# Fitting an antibody to a SnoaL-like protein

A surface that mixes charged side chains with aromatic rings poses an awkward chemical problem. A binder has to cover the greasy parts closely while giving polar groups something in return for the water they lose. This site, on a SnoaL-like domain-containing protein from Pseudomonadota, spreads that mixture across a helix, strands and loops.

The target sequence: MHKIASYNQILESENMTLQLPDVVQAYFAVTNGGDAAQLASCFRSDATVSDERKTYEGTTAIEAWQQEARRAFIYQVQPLHALQGQGRLTVIAHLVGNFPGSPVQLSHVFTLEGGRIRSLEITPC

The starting antibody Fv: VH: EVQLVQSGAEVKKPGSSVKVSCKASGYVFTNNDMHWVRQAPGQGLEWIGEIFPSDGETNYNQKFKDRATLTVDKSTSTAYMELSSLRSEDTAVYYCARDLVGYDGLRAFAIWGQGTLVTVSS VL: DIQMTQSPSSVSASVGDRVTITCKASQGINDYLAWYQQKPGKSPKLLIYAANNLHSGVPSRFSDSGSGTDFTLTISSLQPEDFATYFCQQGFSSPLTFGGGTKVEIK

Predicted complex (target, then binder):
């Protein structure tokens, strides 16, 4: 059965250009470009970002979070694939940089409201 | 400019408690863990514990867990370390220190308070 | 607990000397290693973090080499302001632990 599912269909599925909401595309582009002020514009004023243990509330905290990460490390974030459902967008991204544990894949779960990010949760895959 | 400013030196008797404050400025106080480290005279550095100001969650060195209490006051951007049942071997300089980034799993201390000497003597 | 073994405990050196200080972790720490400089009566100052990252404003004569469990701080040409005590620290596992320190003294 998997032999009849063509090799090209499998590769095209894995190599498809991600179709991300405009604000999520902007999030990843801004993250890689390093402009933390532009990052805040992707978020609602009351938005949250969380990783495994820490939560950053509001655009001021979110901007500072990214500024400090960029001062400490040089890295790139590449979205690999996305799954959307029930008002959530899960993006698996590949991170490569001079941070400990690089390279790594991380799950990014977005919720959007009014064309902006209301919440972002970053966890190990 | 990021700064951590600690309360002044204290002289304490054995069996008493001390509470050291650490006022933070120049950054978003809730973004970074605050750590407490001490240094006894002629000795190395010893980690006491950490607190995440956003939710007040603490993680203690087991050596201090029964005597140390870490708290924060988010409204004043101030962290506190209280050490009870003091003994002469608790004589040390106590530092607050902030991690380098709010990045989980990186615990390198870029910003240090000036230190608070606590002397425990009869 | 991860024990950090630092050596030597002291070294006498002259301005211009190359100084090396070693730090060994009792188990792997995934390069979560930092180095600090401390002068008498002062707070520690971060020099190097995540094993191979020079902190902002730290002179390029300071460098780290090694990985896993074995790390070396090198001062390539000692300057008068470098006479101090140096500490390594692991940030990988709780409790966070420091090396015993290395005092660099003028000869």
């Amino acid at each position: 059965m998997h032999k009849i599912a063509s090799y090209n269909q499998i590769l095209e599925s894995e190599n498809m250009t991600l179709q991300l909401p405009d604000v999520v595309q902007a999030y990843f582009a801004v993250t890689n470009g390093g402009d933390a002020a532009q990052l805040a514009s992707c978020f609602r004023s009351d938005a949250t970002v969380s990783d495994e243990r820490k939560t950053y509330e509001g655009t001021t905290a979110i901007e500072a979070w990214q500024q400090e990460a960029r001062r400490a490390f040089i890295y790139q974030v590449q979205p690999l694939h996305a799954l959307q459902g029930q008002g959530r967008l899960t993006v698996i991204a590949h991170l490569v940089g001079n941070f400990p544990g690089s390279p790594v894949q991380l799950s990014h779960v977005f919720t959007l409201e009014g064309g902006r990010i209301r919440s972002l949760e970053i966890t190990p895959c | 400019e990021v700064q951590l400013v600690q309360s002044g030196a204290e002289v304490k008797k054995p069996g008493s408690s001390v509470k050291v404050s650490c006022k933070a400025s120049g950054y978003v106080f809730t973004n970074n863990d605050m750590h407490w480290v001490r240094q006894a005279p002629g000795q190395g550095l010893e980690w006491i514990g950490e607190i995440f100001p956003s939710d007040g969650e603490t993680n203690y060195n087991q050596k201090f867990k029964d005597r140390a209490t870490l708290t924060v006051d988010k409204s004043t951007s101030t962290a506190y370390m209280e050490l009870s049942s003091l003994r002469s071997e608790d004589t040390a300089v106590y530092y607050c220190a902030r991690d380098l980034v709010g990045y989980d799993g990186l615990r390198a201390f870029a910003i240090w308070g000036q230190g608070t000497l606590v002397t425990v003597s009869s | 607990d991860i024990q950090m073994t630092q050596s030597p405990s002291s070294v006498s050196a002259s301005v211009g000397d190359r100084v090396t200080i070693t730090c060994k972790a009792s188990q792997g720490i995934n390069d979560y290693l930092a180095w600090y400089q401390q002068k008498p009566g002062k707070s520690p100052k971060l020099l190097i973090y995540a094993a191979n990252n020079l902190h902002s404003g730290v002179p390029s004569r300071f460098s780290d080499s090694g990985s896993g469990t074995d790390f070396t701080l090198t001062i390539s040409s000692l300057q008068p302001e470098d006479f101090a005590t140096y500490f390594c620290q692991q940030g990988f596992s709780s409790p966070l632990t420091f090396g015993g320190g290395t005092k660099v003294e003028i000869k």

All structures and binding effects here were predicted by computer, and none was measured in a laboratory. Antibody residues are labelled VH or VL and numbered sequentially along each chain; unlabelled residues belong to the target. Each step was compared with the reference, meaning the best design up to that point.

## The heavy-chain loops and the target surface

Step 1, VH V101->H in CDR-H3, was predicted to diminish binding sharply. The valine had rested against target E68, and with histidine the model could not place the antibody reliably. A larger, more polar ring may have fitted poorly against the helix. The starting design remained the reference.

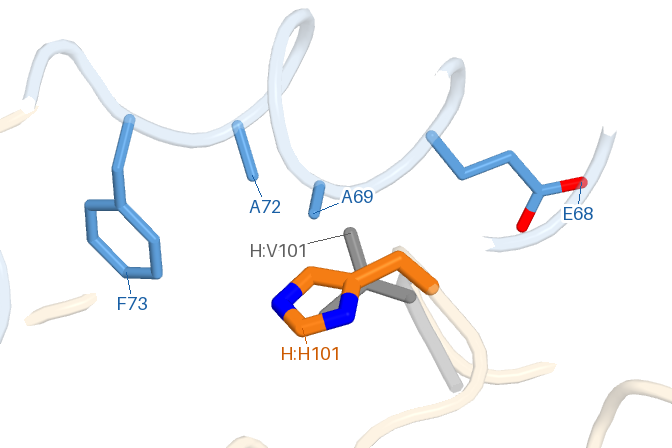
VH V101->H beside target E68, A69, A72 and F73, with the old side chain in gray, the new one in orange and target residues in blue. Only one of the repeated predictions is pictured each time, with dashes for its possible hydrogen bonds; the text follows the consensus of the predictions, so the two can differ.

Step 2 combined VH S54->G + VH D104->K, and the pair was predicted to be advantageous. In CDR-H2, glycine gave up the serine's faint contact with T55. In CDR-H3, the aspartate had sat near E52, another negative charge, whereas lysine lay against E52 and made a backbone hydrogen bond to it. The VH G105 backbone also bonded to E52 and VH V101 reached A72, although VH D33 lost its salt bridge to R53. Relief of repulsion was a plausible cause, but neither swap was tested alone. Both were carried forward.

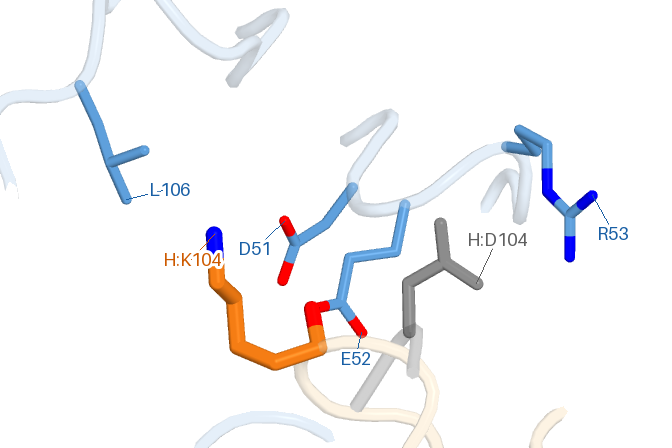
VH D104->K with target D51, E52, R53 and L106.

Step 3, VH K104->F, was predicted to boost binding greatly. The backbone bonds from VH positions 104 and 105 to E52 disappeared, and the new ring settled among F73, Y75, L95 and F99. Burying phenylalanine in this hydrophobic cluster apparently outweighed the lost polar contacts. This variant became the reference.

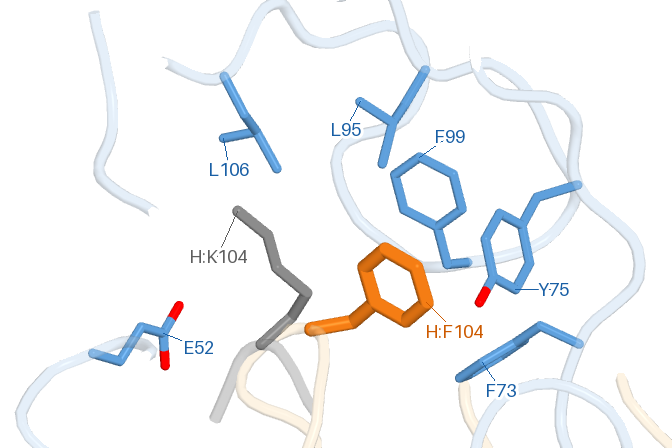
VH K104->F with target E52, F73, Y75, L95, F99 and L106.

## CDR-L2 beside F73 and N98

In step 4, VL N53->L was predicted to be tolerated, with binding about unchanged. The asparagine had touched F73 and hydrogen-bonded to both the backbone and side chain of N98. Leucine lay against both residues without those bonds, while VL A50 lost contact with F73. Nonpolar contact may have offset the losses. The swap was not kept.

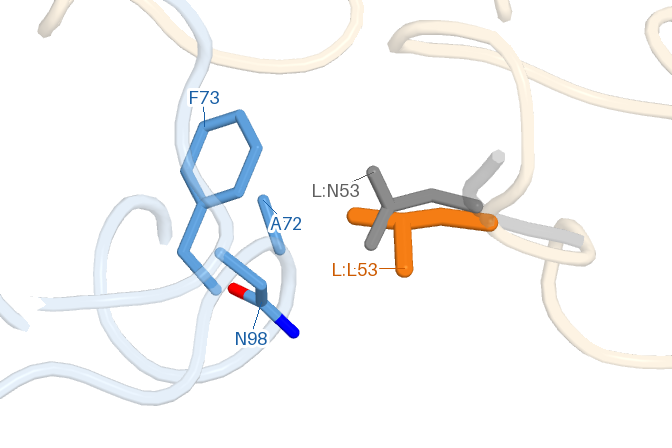
VL N53->L with target A72, F73 and N98.

With VL A50->L + VL N53->S, step 5 was far less likely to bind, by the model, and was set aside. The alanine had fitted against F73 and P100, beside the asparagine's bonds to N98. No reliable arrangement of the complex emerged, so crowding by leucine and the shorter reach of serine were only possible explanations.

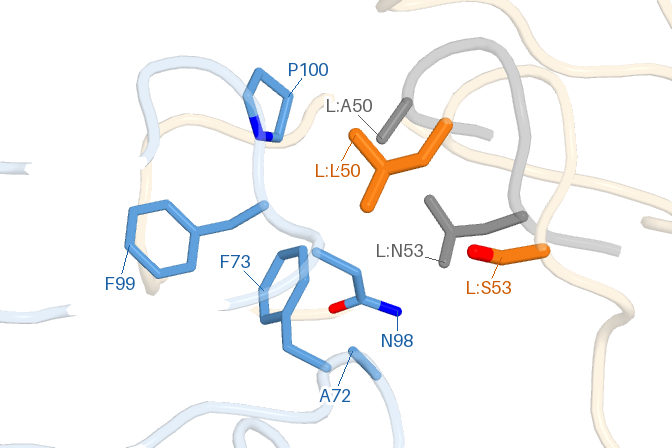
VL A50->L + VL N53->S with target A72, F73, N98, F99 and P100.

## Along the target helix

Step 6, VH Y103->F, was predicted to bind worse. The tyrosine had contacted D51, W65 and A69. Without its hydroxyl, the ring stayed against D51 and W65 but left A69, and neighbouring VH F104 lost L95. The loop seemed to shift, though whether that caused the decline was unclear. Tyrosine stayed.

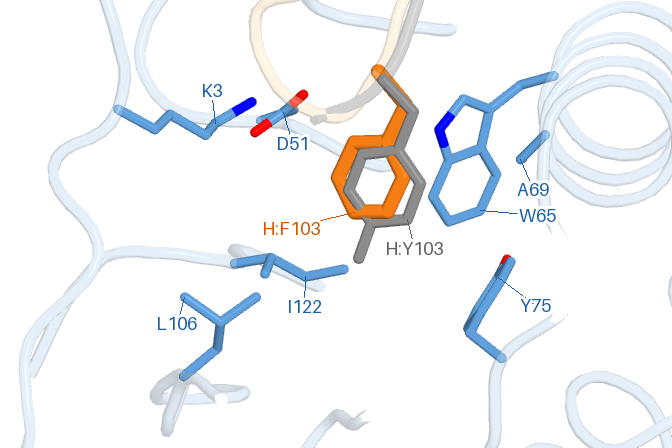
VH Y103->F among target residues including D51, W65, A69 and Y75.

Step 7 paired VH N31->G + VH Y103->F and was predicted to be severely damaging. In CDR-H1, the asparagine had nestled against Y56 and A61 and hydrogen-bonded to the A61 backbone. Glycine offered only a backbone bond to Y56. The phenylalanine touched W65 and A69 but not D51, and VH G105 regained its bond to E52. The decline exceeded that of step 6, suggesting that removing the asparagine carried its own cost. Neither swap was kept.

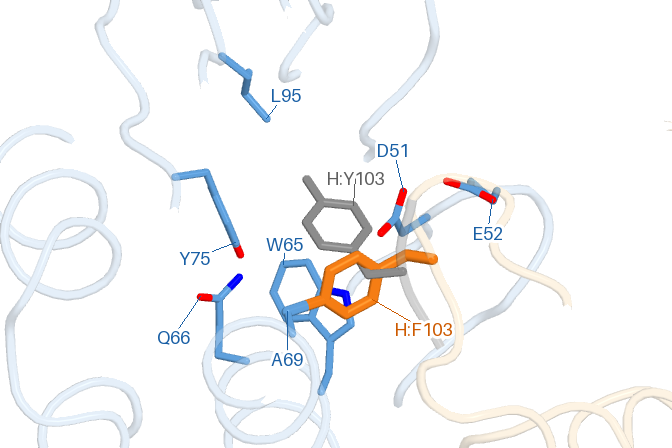
VH Y103->F in step 7, with target residues including D51, E52, W65 and A69.

For step 8, VL D31->Y + VL Y49->M, predicted binding fell steeply, and the reference stood. VL position 31 only grazed P100 before and after. The framework residue VL Y49, however, had covered A72 and F73 and hydrogen-bonded to the A72 backbone, while methionine scarcely reached A72. VH L100 and VH V101 also lost A72, and the latter lost A69. Removing the tyrosine looked the likelier cause, although the paired swaps left that unproven.

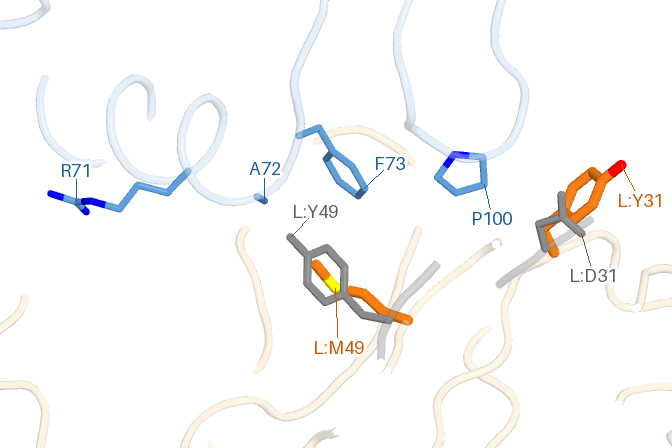
VL D31->Y + VL Y49->M with target R71, A72, F73 and P100.

## CDR-H2 and CDR-H1 near T55 and Y56

Step 9, VH F52->Y, was predicted to bind better. The ring still leaned on K54 and now hydrogen-bonded to the T55 backbone, so the added hydroxyl probably found a partner without sacrificing the ring's fit. Elsewhere, VH D33 recovered its salt bridge to R53, while VH Y103 lost D51 and A69. This design became the reference.

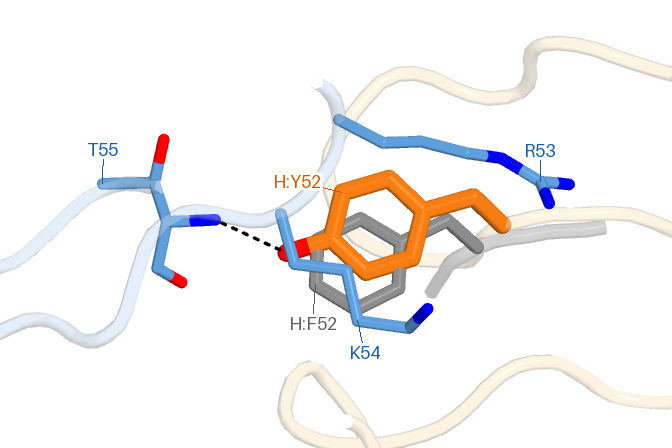
VH F52->Y with target R53, K54 and T55.

Step 10 made VH N31->G alone, which was predicted to diminish binding greatly. Again a backbone bond to Y56 replaced the asparagine's snug fit and its bond to A61. VH Y103 regained D51 and A69, but that apparently could not make up for the missing side chain or the flexibility of glycine. Asparagine was retained.

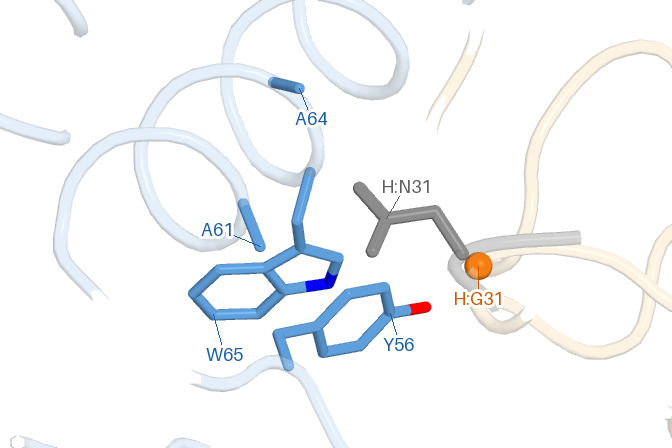
VH N31->G with target Y56, A61, A64 and W65.

## Charged contacts and the P100 loop

Step 11, VH E50->L + VL A50->L, was predicted to bind far worse and was dropped. The VH glutamate had only brushed R53, and its replacement made no lasting contact. The VL leucine touched F99 and P100 where alanine had touched F73 and P100, and VL Y49 lost F73 too. As in step 5, extra bulk may have disturbed the light chain's fit, but losing a negative charge near R53 could also have mattered.

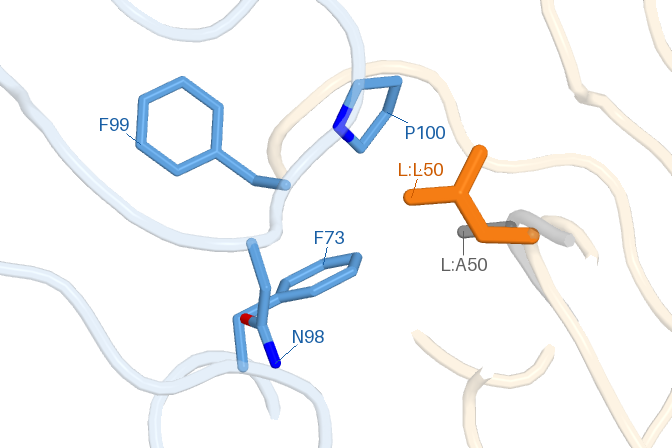
VL A50->L with target F73, N98, F99 and P100.

VH R98->N, in step 12, left the antibody much less likely to bind, by the model. The arginine at the base of CDR-H3 had formed a salt bridge with E68, and the variant had no dependable modelled placement. Asparagine, being short and neutral, presumably could not replace that pairing. Arginine stayed.

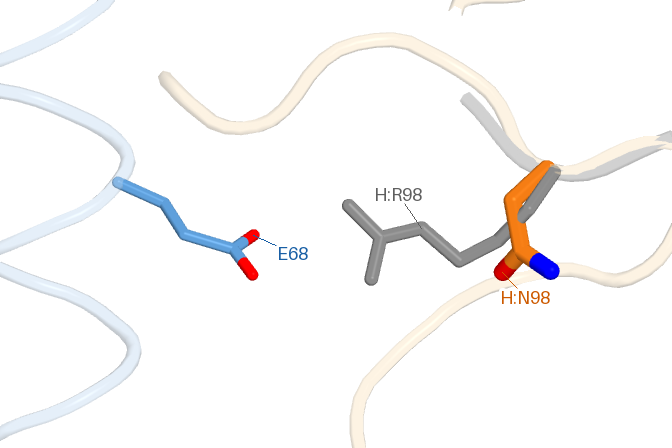
VH R98->N laid onto the earlier design's pose, with target E68.

Step 13, VL N30->L, made little difference to predicted binding and was not adopted. The asparagine had only skimmed P100, and leucine found no steady partner, though VH Y103 regained D51. This CDR-L1 position seemed too peripheral for the swap to matter.

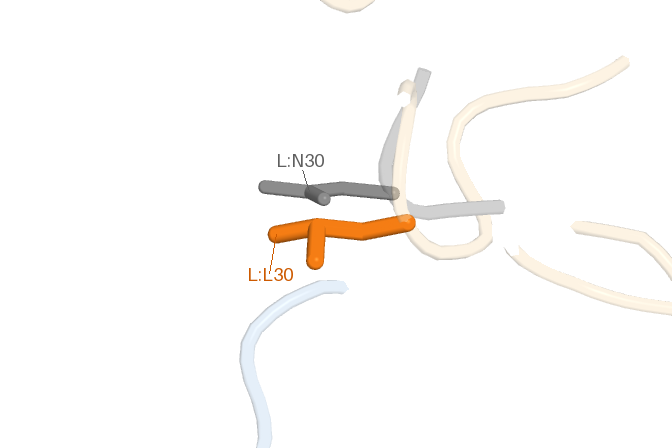
VL N30->L, with no target residue close enough to be drawn.

## Around W65 and Y56

Step 14 applied VH Y103->F to the reference that now carried VH Y52, and the swap was predicted to be tolerated, with no clear gain. The ring kept W65 and added I122, while VH F104 exchanged L95 for A69. L95 had also been lost in step 6, so that loss alone could not explain the earlier decline. Perhaps the tyrosine, already away from D51 and A69, now had less to lose. The reference was unchanged.

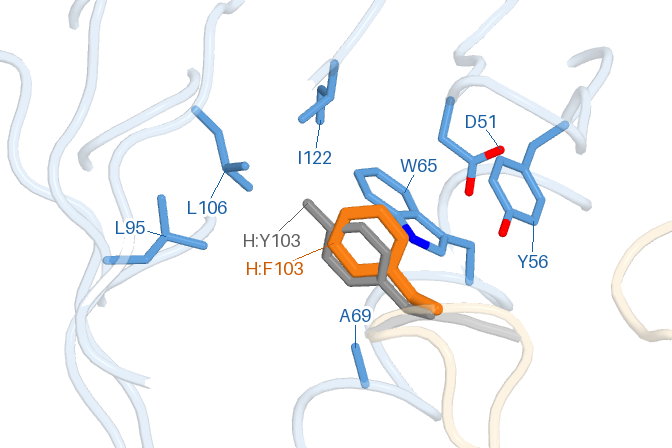
VH Y103->F with target residues including W65, A69, L95 and I122.

Step 15, VH N31->R, was predicted to be highly damaging and was discarded. Arginine lay along Y56, A64 and E68, with a backbone bond to Y56 and a salt bridge to E68, and VH Y103 regained D51 and A69. Yet arginine, like glycine, abandoned A61. The asparagine's particular fit there seemed to matter more than these added contacts.

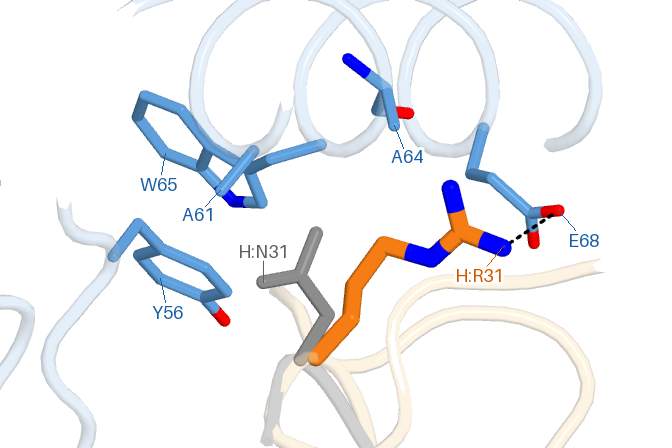
VH N31->R with target Y56, A61, A64, W65 and E68.

## The interface as a whole

The best design came from step 9. It carried VH F52->Y + VH S54->G + VH D104->F and was predicted to bind far better than the start, with a confidently modelled interface.

Its sequence: VH: EVQLVQSGAEVKKPGSSVKVSCKASGYVFTNNDMHWVRQAPGQGLEWIGEIYPGDGETNYNQKFKDRATLTVDKSTSTAYMELSSLRSEDTAVYYCARDLVGYFGLRAFAIWGQGTLVTVSS VL: DIQMTQSPSSVSASVGDRVTITCKASQGINDYLAWYQQKPGKSPKLLIYAANNLHSGVPSRFSDSGSGTDFTLTISSLQPEDFATYFCQQGFSSPLTFGGGTKVEIK

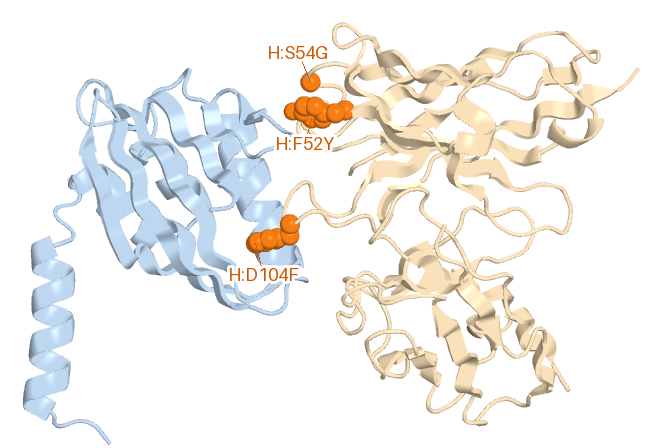
The whole final complex, with the target in pale blue, the antibody in pale orange and side chains that differ from the start as orange spheres.

The predictions favored phenylalanine over either charged residue at VH 104, filling the cluster of F73, Y75, L95 and F99, and tyrosine at VH 52, reaching the T55 backbone. Along the helix, they favored asparagine at VH 31 for A61, positively charged arginine at VH 98 for E68, and compact valine at VH 101. Tyrosine was the safer ring at VH 103. Evidence from paired swaps alone also supported keeping VL Y49 and a small residue at VL 50 against F73, while VL 30 and VL 53 accepted leucine without benefit. The choices to avoid, by the model, were glycine or arginine at VH 31, asparagine at VH 98, histidine at VH 101 and, probably, bulk at VL 50 or an acid facing E52.